A surface that mixes hydrophobic side chains with charged ones poses a double problem: a binder must cover the former without stripping water from the latter, unless it offers them polar partners in return. The site studied here, on a DUF3800 domain-containing protein from Dyadobacter, was of this kind, with aliphatic and aromatic residues on its strands and many charges in the adjoining loops.

Target sequence: MSVSSYDTIRVSADAYGDSFAGIEILDSHKFYSEGKNGKFELRTFITRVKDDPEKGLFNLGFGAWDEVRQIVDDRLRTRNDDMKQILGTVAAIALDFLKKYPVAHLYAEGSTFARTRLYQREISKILEELPIDLQLHGLIRKEDIGFIEFRKGIHFDGFLLSVRNS

The starting design was a helical minibinder of 84 residues: DDDDDDDDDEDDADFFRVRLIKRWIRIIYRFYKFRLREQGESPEDLKEFKRDFLKDVKRLLDRYFDSDSVKEELIEFLEKLIEQ

Each step applied one or more substitutions to the running best. All structures and effects on binding were computed, not measured.

## Step 1: I21->R, F31->Q, R37->W

In the binder's second helix, I21 grazed target A21, F31 lay against target L57, H105 and L160, and R37 hydrogen-bonded to the backbone of target I145. Replacing all three gave a design that ranked far worse. It could not be placed reliably on the target. Lost hydrophobic contact at position 31 was a plausible cause, though not an isolated one.

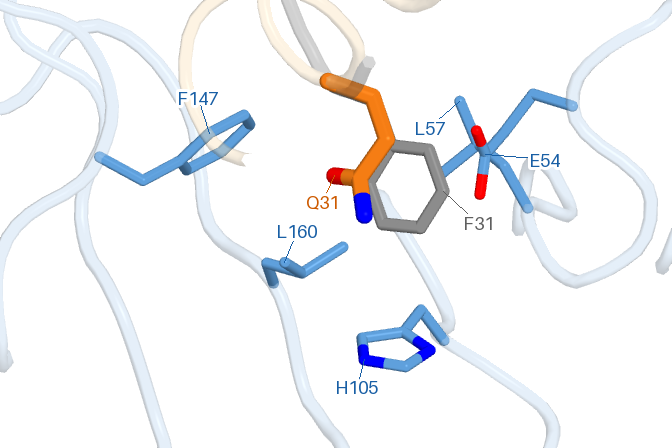
F31->Q beside target L57, H105 and L160, with the old side chain gray, the new one orange and target residues blue. Each close-up shows one of several predicted models, with close polar atoms joined by dashes; the text goes by what most predictions agree on, which may be fewer bonds.

## Step 2: W24->R, F31->E

Binder W24 spread across target I23, T47, R48, V49, F58 and N59, while F31 covered the leucine patch. The double substitution was expected to reduce affinity. No dependable binding mode emerged, perhaps because a carboxylate is costly to bury against leucines, although the two effects could not be separated.

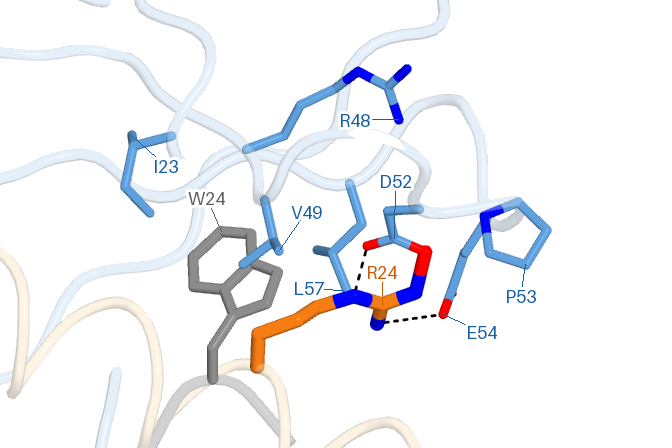
W24->R near target I23, R48 and V49.

## Step 3: D5->L, K33->V, F34->W

Binder D5 had no lasting partner, K33 formed a salt bridge with target D144, and F34 rested on target H137 and F147. The ranking was essentially unchanged. W34 additionally reached target L160; V33 lost the bridge, while binder R30 formed one with D144. Gains and losses may have cancelled.

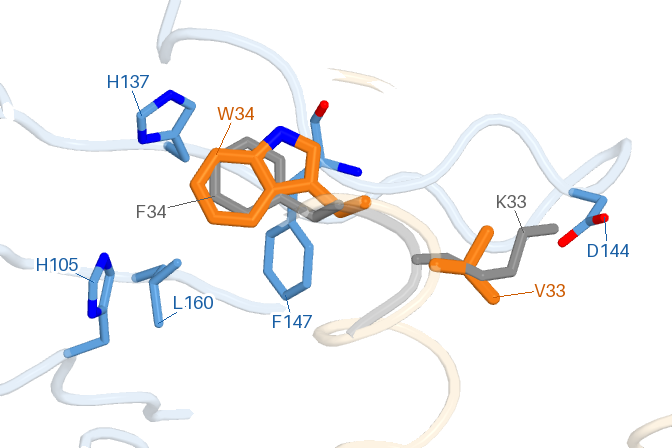
F34->W and K33->V with target H137, D144, F147 and L160.

## Step 4: R19->Q, R35->L

Binder R19 sat near the like charge of target R75, and R35 brushed target H105 and S166. The variant ranked level with the running best. Neither new residue held a contact, suggesting that these arginines had little net influence.

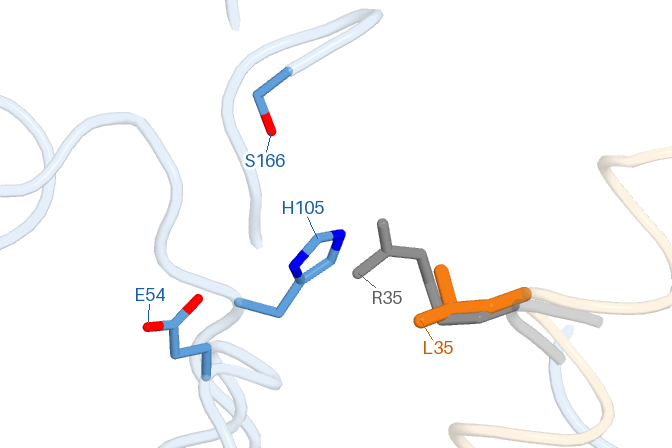
R35->L near target E54, H105 and S166.

## Step 5: A13->K

A13, in a binder loop, had no persistent partner. Lysine left predicted affinity about the same. It only skimmed target S19, R69 and I71, probably too lightly to matter, and a new salt bridge from binder R23 to target D74 brought no evident benefit.

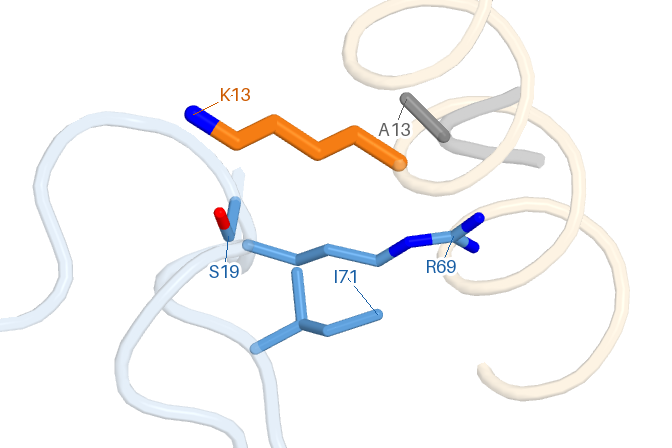
A13->K near target S19, R69 and I71, with the old binder superimposed on the new pose.

## Step 6: I27->R

Binder I27 leaned on target Y107. With arginine, the design ranked neither better nor worse. R27 kept that contact and added a salt bridge to target E109, whose value may have been offset by the cost of desolvating the charges.

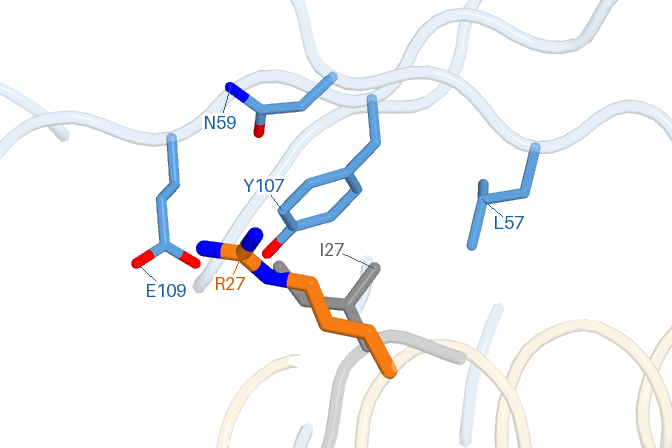
I27->R with target Y107 and E109.

## Step 7: R17->Q, W24->R, L81->M

Binder R17 grazed target A21, W24 covered the strands around target T47 and N59, and L81, in the fourth helix, had no partner. This combination ranked better and became the running best. Q17 hydrogen-bonded to the backbone of target S19, and R24 to target T47 while lying along V49 and N59. Arginine's aliphatic stem and polar tip may have suited this mixed surface, but no single substitution could be credited. Its acceptance here pointed to F31->E as the likelier liability in step 2.

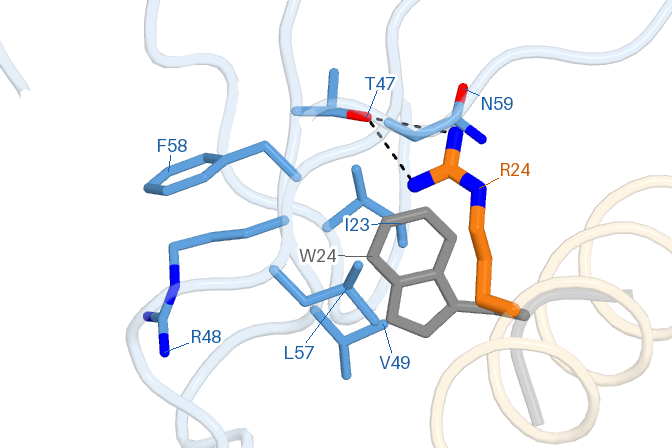
W24->R with target T47, V49 and N59.

## Step 8: D5->L, L60->E, R63->N

Binder D5 lightly touched target T112; in the third helix, L60 met target V49 and R63 formed a salt bridge with target D51. The variant ranked worse. The bridge vanished, E60 approached the negative D51, and the binder shifted, losing contacts between its second helix and target V49, E54 and L139. Exchanging attraction for repulsion was the likely cause.

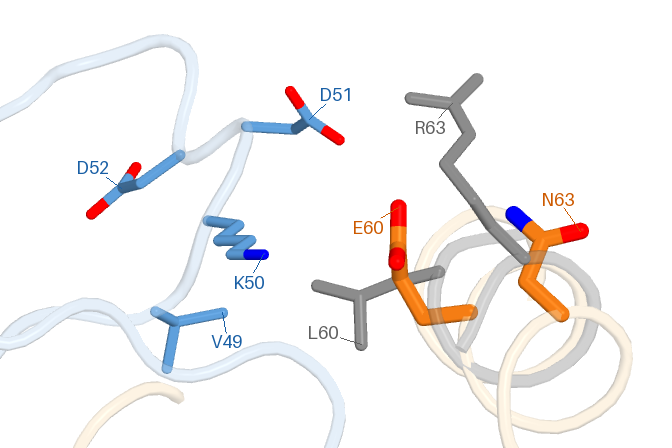
L60->E and R63->N near target V49, K50 and D51.

## Step 9: F31->R, Q84->M

Binder F31 nestled among target E54, L57, H105, F147 and L160, whereas the terminal Q84 had no stable contact. A large reduction in affinity was predicted. The complex could not be modelled with confidence. As with glutamine and glutamate, a polar replacement for F31 seemed responsible, although none was tried alone.

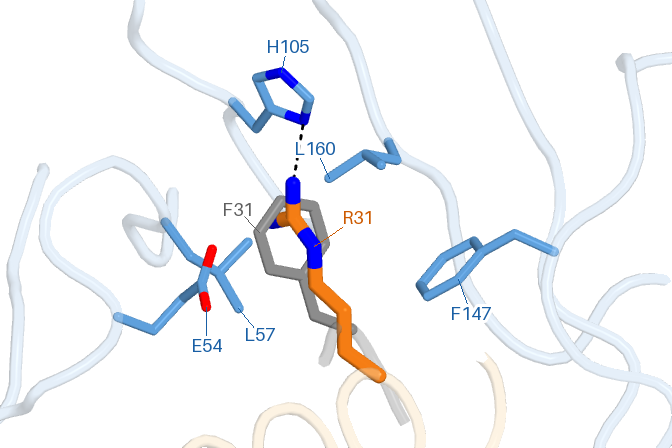
F31->R among target L57, H105, F147 and L160.

## Step 10: F34->I

The ring of binder F34 lay against target H137 and F147. Isoleucine ranked far worse. No reliable placement was found, suggesting that hydrophobicity was insufficient: a short, branched side chain probably could not replace a broad aromatic face.

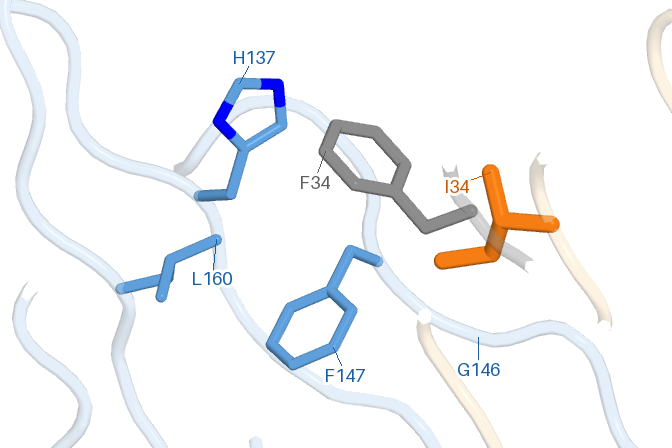
F34->I beside target H137, F147 and L160.

## Step 11: Y64->A

Y64, in the binder's third helix, contacted target G22, K50 and D51 and hydrogen-bonded to the last. Truncation was expected to reduce affinity. Alanine merely grazed target A21, and a new salt bridge between binder D5 and target R75 apparently did not repay the lost packing and hydrogen bond.

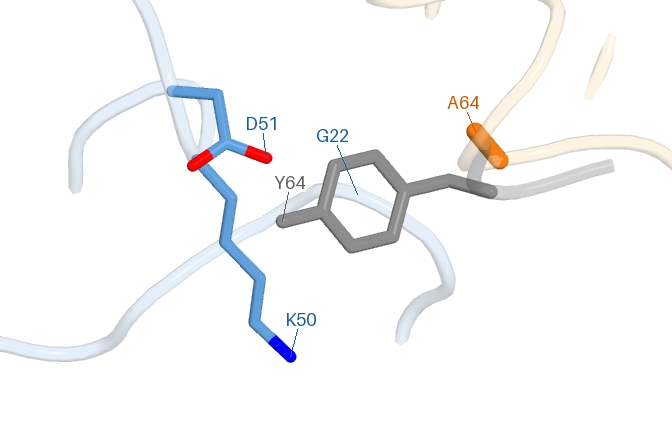
Y64->A with target G22, K50 and D51.

## Step 12: Q17->H, D56->R, Q84->Y

Binder Q17 hydrogen-bonded to the backbone of target S19, D56 touched target P53, and Q84 lacked a partner. The ranking hardly moved. H17 settled against target F20 and A21, bonding to the latter's backbone, while R56 stayed on target P53. One backbone bond may simply have replaced another; added contacts elsewhere gave no clear advantage.

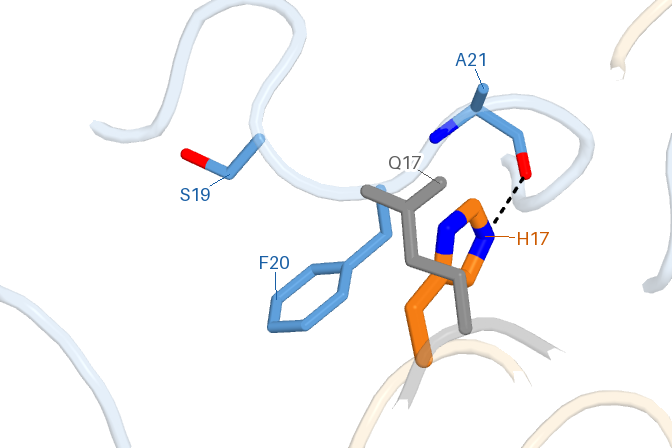
Q17->H beside target S19, F20 and A21.

## Step 13: R30->Q, F34->T

Binder R30 ran along target L139 and R141, a helical turn from F34 on target H137 and F147. The pair of substitutions ranked far worse. The binding geometry became uncertain. Given step 10, losing the aromatic ring could have sufficed, leaving the role of R30 unresolved.

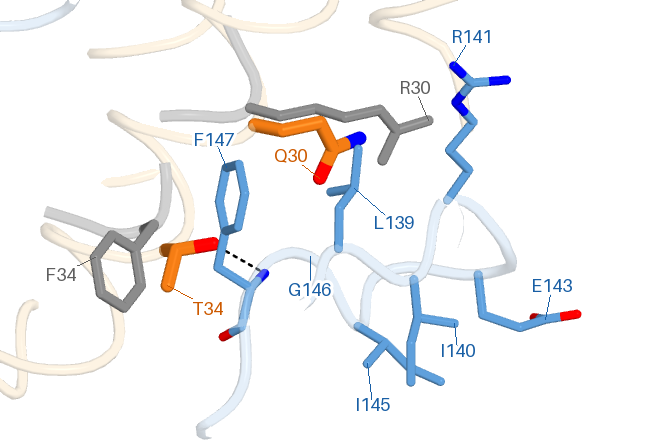
R30->Q and F34->T near target L139, R141 and F147.

## Step 14: F34->W

Binder F34, still against target H137 and F147, was enlarged to tryptophan. This was expected to enhance affinity and was carried forward. W34 kept both partners, reached target L160 and hydrogen-bonded to the backbone of F147; binder Y32 also gained a hydrogen bond to target D52. The indole's larger face and NH donor plausibly explained the gain. In step 3, the accompanying substitutions or the different background may have masked it.

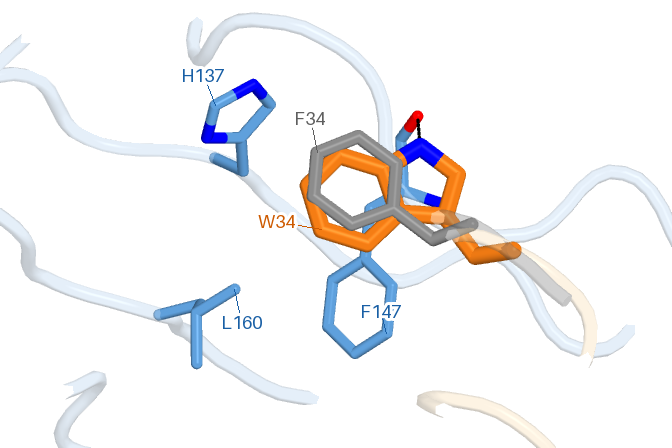
F34->W with target H137, F147 and L160.

## Step 15: D8->E

D8, in a binder loop, made no sustained contact. Glutamate ranked about equally. It too found no partner, consistent with a conservative change outside the interface.

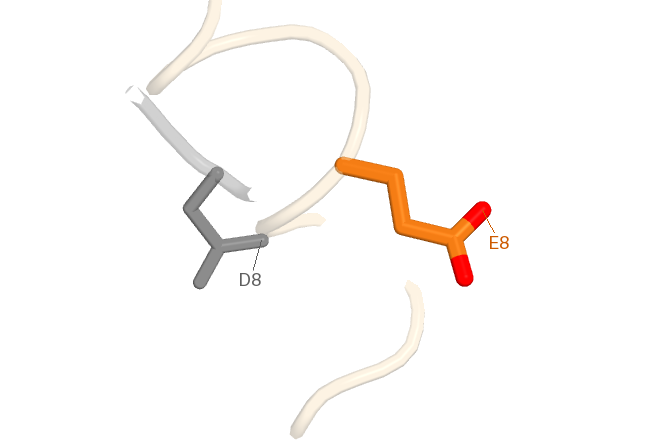
D8->E, with the old binder superimposed on the new pose and no target residue near enough to draw.

## Step 16: L20->Q, I28->L

In the binder's second helix, L20 rested on target F20, and I28 on target V49 and L57. The variant ranked better and was retained. Q20 only brushed target F20, I23 and D74, L28 kept the same partners, and binder Q17 gained packing against target S19. These contacts did not clearly explain the improvement, and neither substitution was isolated.

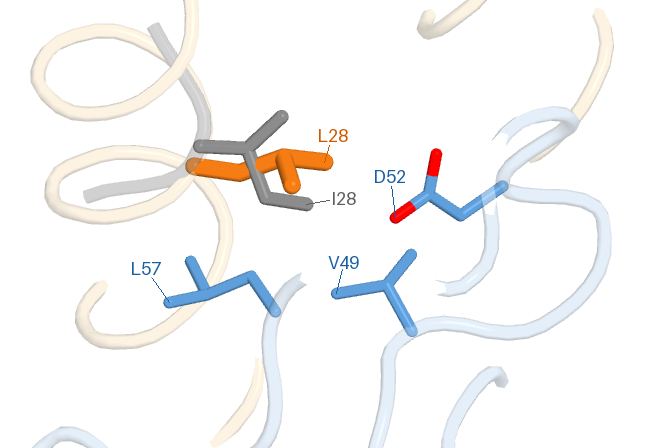
I28->L beside target V49, D52 and L57.

## The resulting design and its interface

The overall best design came from step 16 and ranked far better than the start. It carried R17->Q, L20->Q, W24->R, I28->L, F34->W and L81->M.

Final sequence: DDDDDDDDDEDDADFFQVRQIKRRIRILYRFYKWRLREQGESPEDLKEFKRDFLKDVKRLLDRYFDSDSVKEELIEFLEKMIEQ

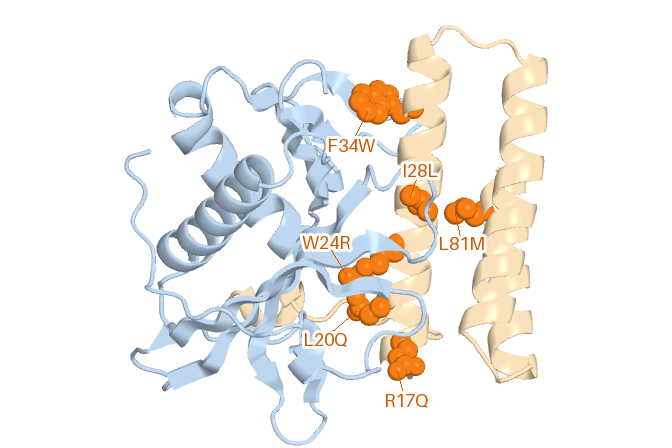
The whole final complex, with the target pale blue, the binder pale orange and side chains that differ from the start as orange spheres.

The predictions favored a helix presenting two aromatic residues: phenylalanine at binder position 31, against target L57, H105 and L160, and tryptophan ahead of phenylalanine at 34, against target H137, F147 and L160. The third helix supported it, with tyrosine at 64 and, less certainly, arginine at 63 engaging target D51.

Arginine at binder position 24 near target T47, leucine at 28 on target V49 and L57, and glutamines at 17 and 20 were favored as parts of combinations. Basic binder residues paired with target D74 and D144, but additional salt bridges did not reliably enhance predicted affinity. The predictions argued against polar or charged residues at binder position 31, small branched residues at 34, truncation at 64, and exchanging positive for negative charge beside target D51.